The target was a halobacterial output domain-containing protein from unclassified Caldilineaceae.

Target sequence, possibly a single domain: MPVADGNRQAAARQVLAERLSVVPDSLEFVSEQAVQWSDTSLGCPEPDKAYATVIVPGYRITFQHDGSQYEVHTADETGEDATYPPVSCEGG

Starting nanobody binder, numbered sequentially along the chain: QVQLVESGGGLVQAEGSLRLSCLVSGDISSNYLLGWYRQAPGKQREFVARIYSFGITFYADSVRGRFTISKDNSKKTLYLQMGSLQPEDTAVYYCRLNSALSYWGQGTQVTVSS

Computed backbone of the complex, before any changes:
Amino acid sequence: MPVADGNRQAAARQVLAERLSVVPDSLEFVSEQAVQWSDTSLGCPEPDKAYATVIVPGYRITFQHDGSQYEVHTADETGEDATYPPVSCEGG
Amino acid sequence: QVQLVESGGGLVQAEGSLRLSCLVSGDISSNYLLGWYRQAPGKQREFVARIYSFGITFYADSVRGRFTISKDNSKKTLYLQMGSLQPEDTAVYYCRLNSALSYWGQGTQVTVSS
């Protein structure tokens, strides 16, 4: 599956690399799926955090590392409207 | 609980330079976006540049090569270095922080005369 937007993947890769304590280049891109997130948690809510209840167009990006797959959830990072940082969570 | 205060705007001649600052105060997460937007009279607010908490930057095509976004974590300050300014860059410039919630500053006027 081709990747059309290097900025989106680069931001997502950095977030996941920090979460896993690995170098970004060790993460292999697997897939990207368009998603309409129901709030600004982008499907990764944290306890005791407040989120705005607005639809956020975005993506679910999957990477592979050391035999396991991991997701990063993004907003639409194309062009001028990237409004929320990528997030990664296990339940997402 | 998060406040953003812009400064550094003013009147400048075409082809001139200006540096905007945005002081960020309050309790923010370690994962965020900071950015600059601008709004000319009678127009919609438009994106200028953004920087992620981890340092990756992105620019609108209209300012790429002329503007540089940066941040100083120790001073909790976002910067926009604007060079080769043109009259079309005249606008109120706004600082924005996005994390779980979105916050805007009050804006600083930049006026570029020919």
């Amino acid at each position: 599956m081709p990747v059309a937007d290097g900025n989106r993947q680069a931001a997502a890769r950095q977030v996941l690399a920090e979460r896993l304590s690995v170098v970004p280049d060790s993460l292999e891109f697997v897939s990207e799926q368009a998603v309409q997130w129901s709030d600004t948690s982008l499907g990764c809510p944290e306890p005791d955090k407040a989120y705005a209840t607005v639809i956020v167009p975005g993506y679910r990006i999957t990477f592979q590392h050391d035999g396991s797959q991991y997701e990063v959830h993004t907003a639409d990072e194309t062009g001028e409207d990237a409004t929320y940082p990528p997030v990664s969570c296990e339940g997402g | 609980q998060v406040q953003l205060v812009e400064s550094g705007g003013g009147l400048v001649q075409a082809e001139g330079s200006l540096r905007l600052s945005c002081l960020v105060s309050g309790d923010i997460s370690s994962n965020y976006l900071l950015g600059w937007y601008r709004q000319a009279p009678g127009k919609q607010r438009e994106f200028v540049a953004r920087i992620y908490s981890f340092g990756i930057t992105f620019y609108a095509d209209s300012v790429r090569g002329r503007f540089t976004i940066s941040k100083d974590n120790s001073k909790k300050t976002l910067y926009l270095q604007m060079g080769s300014l043109q009259p079309e860059d005249t606008a109120v410039y706004y600082c924005r922080l996005n994390s779980a919630l979105s916050y805007w500053g009050q804006g600083t006027q930049v006026t570029v005369s020919s």

All structures and outcomes described here were predicted by a model, not measured experimentally.

The first candidate carried A100G in the binder's CDR3, where Ala100 rested against target Tyr51 and hydrogen-bonded through its backbone to target Thr40. Given this swap, the model expected improved binding, and the candidate became the baseline, the best design so far. Gly100 gave up the Tyr51 contact, kept the Thr40 bond and added a backbone-to-backbone hydrogen bond with target Ala52. Glycine's flexibility may have let the loop settle closer, although contacts also changed elsewhere.

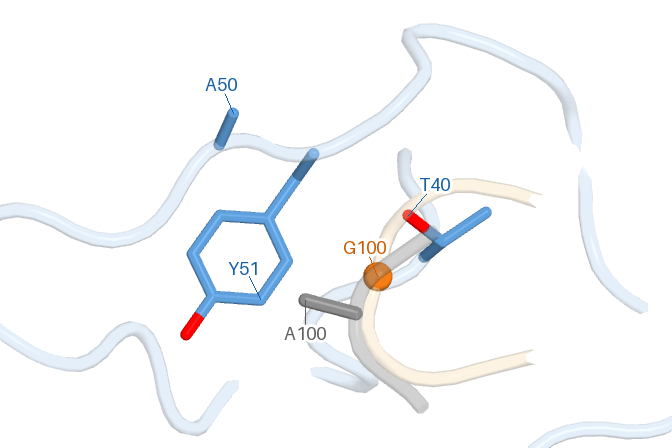
A100G is shown beside target Thr40, Ala50 and Tyr51, with the old side chain gray, the new residue orange and the target's residues blue. The close-ups each come from a single predicted structure, whose polar contacts are dashed; only those that persist from model to model count as bonds in the text.

Y32L+N98V+G100Y changed CDR1 Tyr32, which grazed target Pro85; CDR3 Asn98, which bonded to the backbone of target Thr83 and touched Tyr84; and Gly100, with its backbone bonds. Predicted affinity turned out far lower, and the baseline stood. The model could not place this binder reliably. Crowding at position 100 or loss of the polar group at 98 were plausible causes, but neither was isolated.

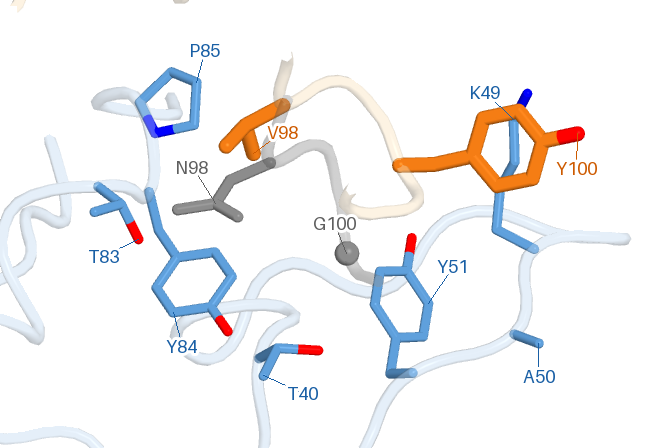
N98V+G100Y is shown near target Thr40, Tyr51, Thr83 and Tyr84.

I56L+N98T replaced CDR2 Ile56, which lay against the target's helical Ala10, Ala11 and Gln14, and Asn98, the partner of target Thr83 and Tyr84. The result was a predicted improvement on the baseline, and both swaps were kept. Leu56 touched only the alanines. Thr98 preserved the hydrogen bond and added packing against Thr83, while binder Arg50 gained a salt bridge to target Glu77. Threonine's combination of hydroxyl and methyl groups may have suited this loop, though either swap could have been responsible.

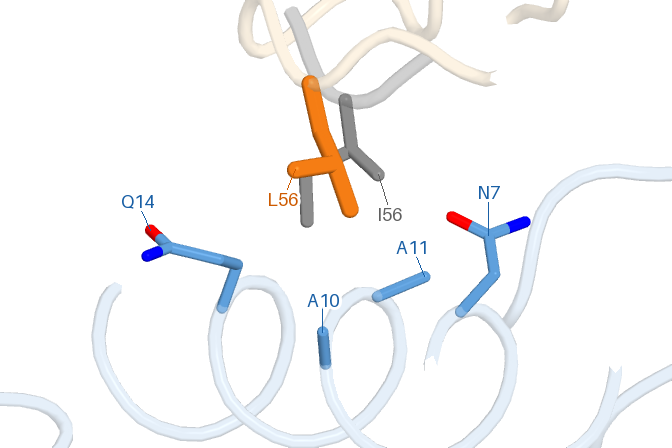
I56L is shown beside target Ala10, Ala11 and Gln14.

F58V shortened a CDR2 side chain that touched target Val3 and Asn7. This candidate was predicted to bind about as well as the baseline and was not kept. Val58 reached only Asn7, suggesting that the aromatic ring and its Val3 contact contributed little.

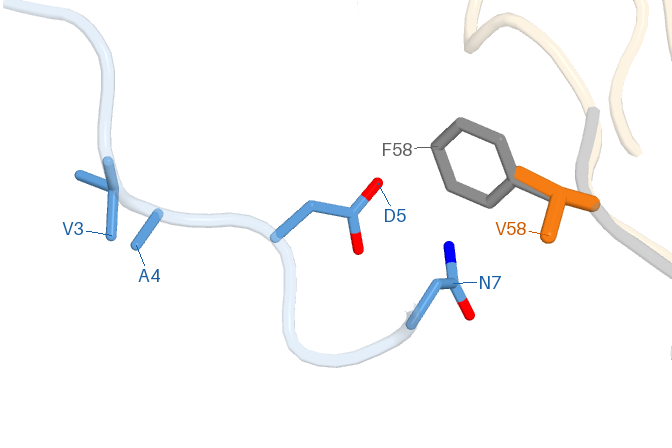
F58V is shown near target Val3 and Asn7.

F54W+L56W+L101F enlarged CDR2 Phe54, which met target Ala11, Gln14 and Val15; Leu56, which met Ala10 and Ala11; and CDR3 Leu101, which lay along target Ala50, Tyr51 and Ala52. Given these swaps, the model expected greatly diminished binding, and they were discarded. No dependable binding geometry emerged. The larger rings may have overfilled closely fitting surfaces, but their effects could not be separated.

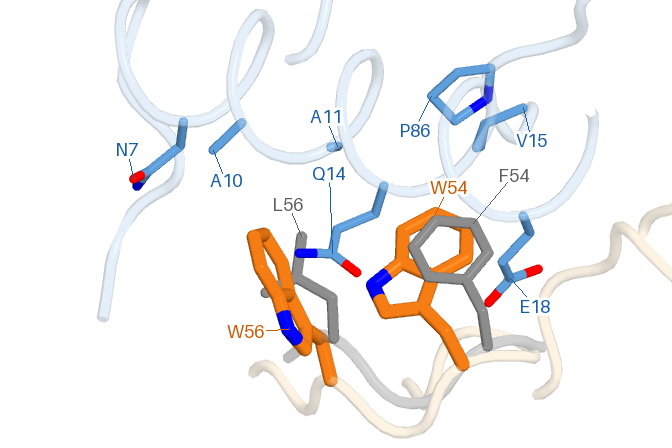
F54W+L56W is shown beside target Ala10, Ala11, Gln14 and Val15.

Y32F+F54L+F58I altered Tyr32 at the edge of target Pro85, Phe54 on the target helix, and Phe58 beside target Val3 and Asn7. Computed affinity was essentially unchanged, and the baseline remained. Phe32 still grazed Pro85, Ile58 retained Asn7, and Leu54 kept Gln14 and Val15 while exchanging Ala11 for Glu18. In this combination, an aliphatic side chain apparently served at position 54 as well as a ring.

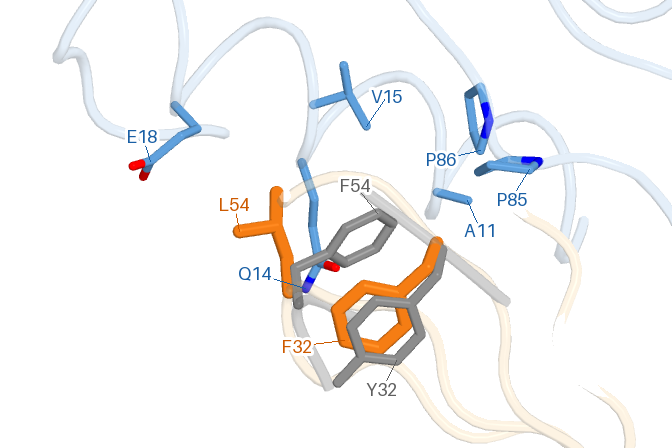
Y32F+F54L is shown with target Gln14, Val15, Glu18 and Pro85.

R96S removed a long, charged CDR3 side chain that leaned on target Thr83. The prediction showed no real change from the baseline, which was retained. Ser96 only brushed target Ala82, binder Tyr37 and Trp104 gained contacts with target Asp81 and Ala82 respectively, and binder Arg50 lost its salt bridge. These gains and losses may have balanced.

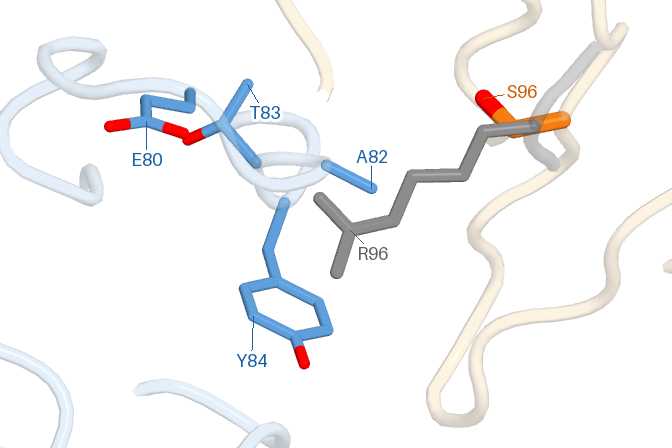
R96S is shown near target Ala82 and Thr83.

F58V+R96L+S102A replaced Phe58, on target Val3 and Asn7; Arg96, on target Thr83; and CDR3 Ser102, which scarcely reached target Tyr84. This candidate was predicted to bind better and became the baseline. Val58 kept Asn7, Leu96 settled against target Ala82, and Ala102 remained peripheral. Since F58V alone had been neutral, nonpolar packing by Leu96 offered a plausible explanation, although S102A or the combination could also have mattered.

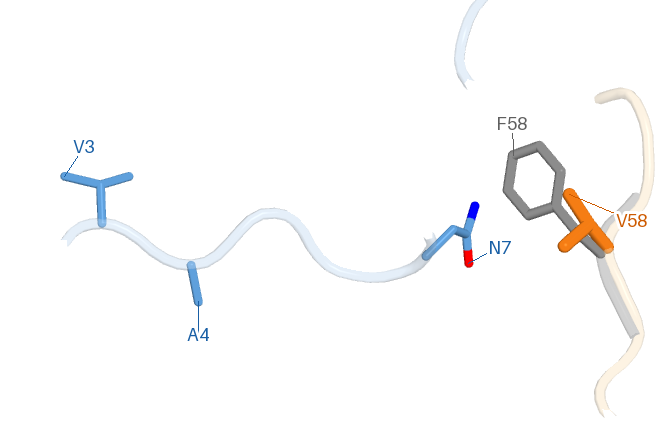
The F58V swap from this candidate is shown with target Val3, Ala4 and Asn7.

S99Q lengthened a CDR3 residue that hydrogen-bonded to target Lys49. Given this swap, the model expected essentially unaltered binding, and serine was retained. Gln99 made only glancing contact with Lys49, so that hydrogen bond appeared dispensable.

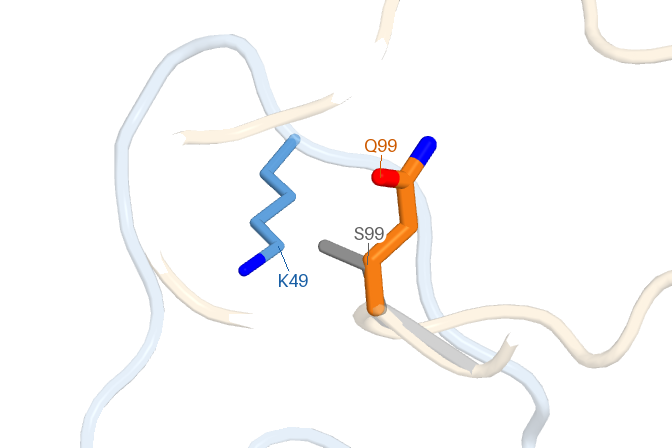
S99Q is shown beside target Lys49.

R50V+V58Y changed CDR2 residues resting on target Thr83 and Asn7, respectively. Predicted affinity fell sharply, and the baseline stood. Without a reliable modelled complex, contacts could not explain the decline. Position 58 had accepted phenylalanine, valine and isoleucine, which cast suspicion on the loss of Arg50 without clearing the tyrosine.

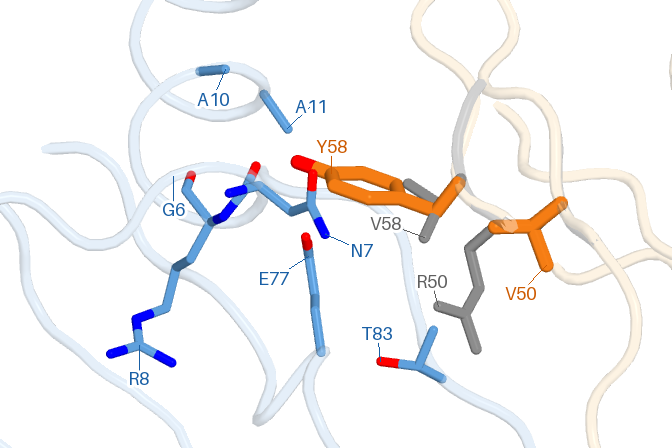
R50V+V58Y is overlaid on the baseline's pose, near target Asn7, Glu77 and Thr83.

T98L+S99Q+L101F altered CDR3 at Thr98, bonded to the backbone of target Thr83; Ser99, bonded to target Lys49; and Leu101, lying along target Ala50 to Ala52. The result was a large predicted regression, and the swaps were dropped. The binder shifted, both hydrogen bonds disappeared, and its Leu33 lost target Thr83 and Tyr84, although Phe101 kept leucine's partners and binder Asp27 gained a salt bridge to Lys49. With S99Q neutral alone, the missing hydroxyl at 98 or added bulk at 101 seemed likelier causes.

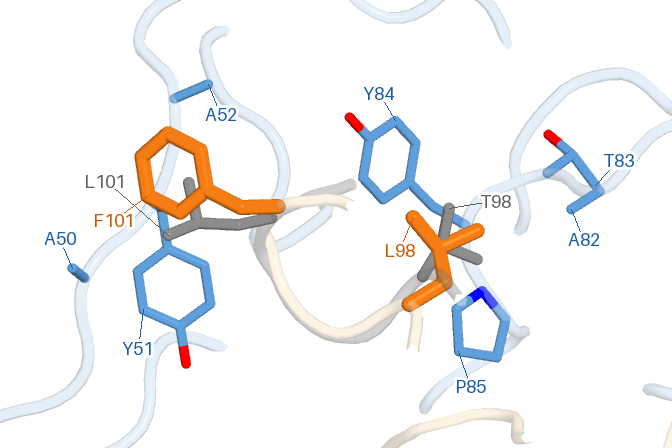
T98L+L101F is shown with target Ala50, Tyr51, Ala52, Thr83 and Tyr84.

L33Y enlarged a CDR1 residue seated against target Thr83, Tyr84 and Pro85. The candidate was predicted to bind worse and was set aside. Tyr33 kept those contacts, reached target Pro86 and hydrogen-bonded to Glu77, while binder Leu56 lost target Ala10. The added contacts brought no net benefit, perhaps because accommodating the ring disturbed the neighboring CDR2.

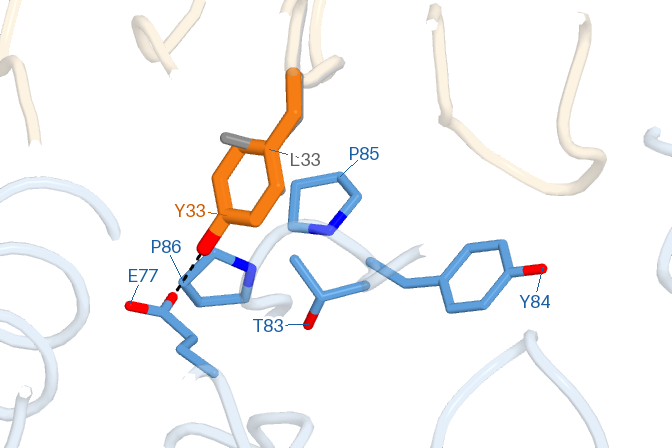
L33Y is shown beside target Glu77 and Thr83 to Pro86.

L101M replaced the CDR3 leucine covering target Ala50, Tyr51 and Ala52. Given this swap, the model expected much the same binding, and leucine stayed. Met101 covered the same residues, consistent with this loop accepting a nonpolar side chain of similar size.

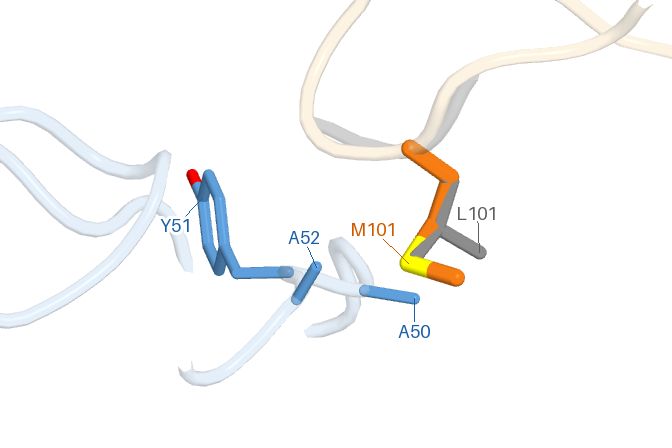
L101M is shown against target Ala50, Tyr51 and Ala52.

Y52S+F54D changed CDR2 Tyr52, which touched target Ala11 and Pro86 and hydrogen-bonded to Glu77, together with Phe54, which covered target Ala11, Gln14 and Val15. Modelled affinity turned out far lower, and neither swap was kept. The binder had no well-defined placement. Small polar residues probably removed important nonpolar packing, and aspartate may have been unfavorable near target Glu18.

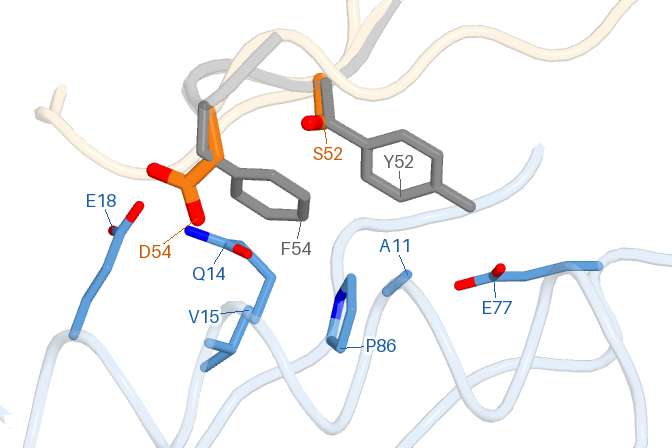
Y52S+F54D is overlaid on the baseline's pose, near target Ala11, Val15, Glu18, Glu77 and Pro86.

Y52R changed only the tyrosine spanning target Ala11, Glu77 and Pro86. This was a large predicted regression from the baseline, and tyrosine was retained. No trustworthy complex was obtained. Although arginine could in principle pair with Glu77, the site appeared to favor a flat ring that could both pack and present a hydrogen-bonding group.

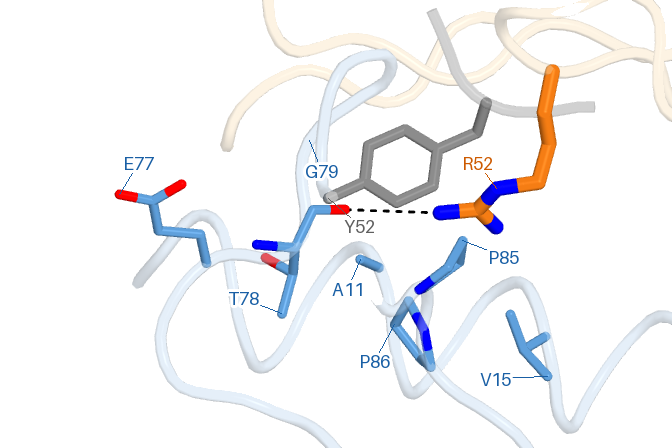
Y52R is shown with target Ala11, Glu77 and Pro86.

S29A+Y32K+L101K replaced CDR1 Ser29, hydrogen-bonded to target Lys49; Tyr32, just touching target Pro85; and Leu101, on target Ala50 to Ala52. The candidate was predicted to bind far worse and was rejected. Its position on the target was uncertain. A charge on the largely nonpolar patch under residue 101 was a plausible cause, but the CDR1 swaps could have contributed.

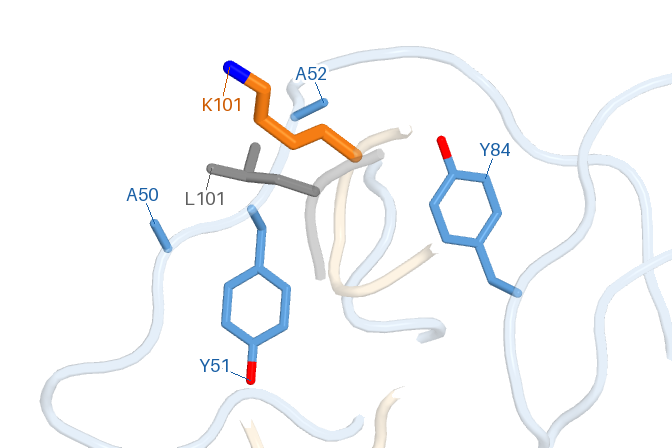
L101K is overlaid on the baseline's pose, beside target Ala50, Tyr51, Ala52 and Tyr84.

L96W placed tryptophan where CDR3 Leu96 met target Ala82. Given this swap, the model expected greatly diminished binding, and leucine remained. The complex could not be modelled with confidence. Arginine, serine and leucine had all been accommodated here, so the broad, rigid indole probably lacked room.

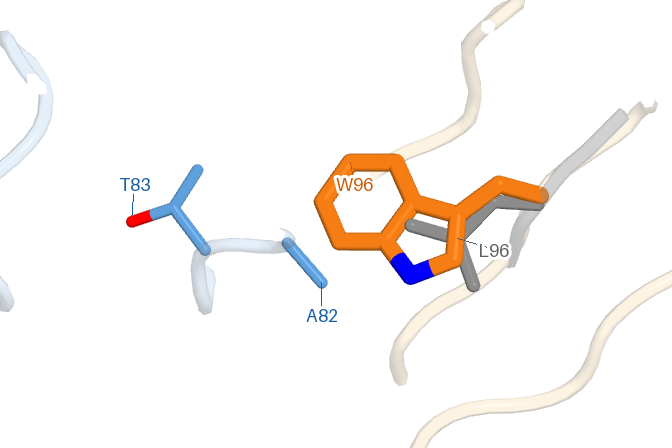
L96W is overlaid on the baseline's pose, beside target Ala82 and Thr83.

The best design overall carried I56L+F58V+R96L+N98T+A100G+S102A. It was predicted to bind far better than the starting nanobody, with moderate confidence in its interface.

Final sequence: QVQLVESGGGLVQAEGSLRLSCLVSGDISSNYLLGWYRQAPGKQREFVARIYSFGLTVYADSVRGRFTISKDNSKKTLYLQMGSLQPEDTAVYYCLLTSGLAYWGQGTQVTVSS

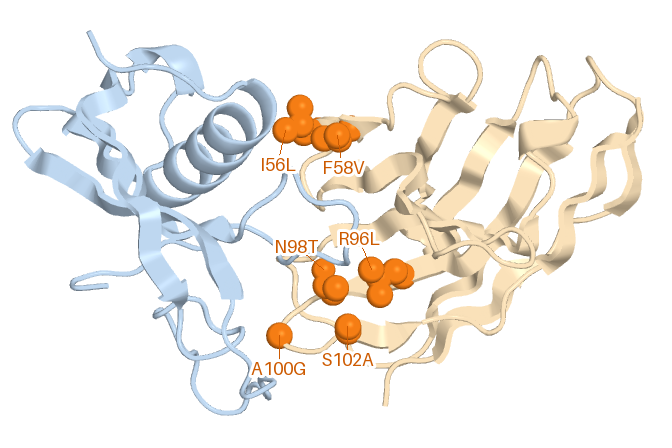
The whole final complex is shown with the target pale blue, the binder pale orange and the side chains that differ from the start as orange spheres.

Taken together, the predictions favored a binder that covered the target's helix and neighboring loops with closely fitting, largely nonpolar side chains. In CDR2, they favored Tyr52 between target Ala11, Glu77 and Pro86, phenylalanine or possibly leucine at 54, and Leu56 on the helical alanines. Arg50 seemed worth retaining, whereas position 58 accepted several hydrophobic residues. Against target Ala82 to Pro85, the preferred binder offered Leu33, Leu96 and a small hydrogen-bonding residue such as Thr98. Against target Thr40 and Ala50 to Ala52, it offered Gly100 and leucine or methionine at 101.

The predictions argued directly against tyrosine at binder position 33, arginine at 52 and tryptophan at 96. Combined swaps gave less certain warnings against small polar residues at 52 and 54, tryptophan at 54 and 56, purely nonpolar residues at 98, aromatic rings at 100 and 101, and charge at 101. Overall, they favored a matching shape over added bulk or extra contacts.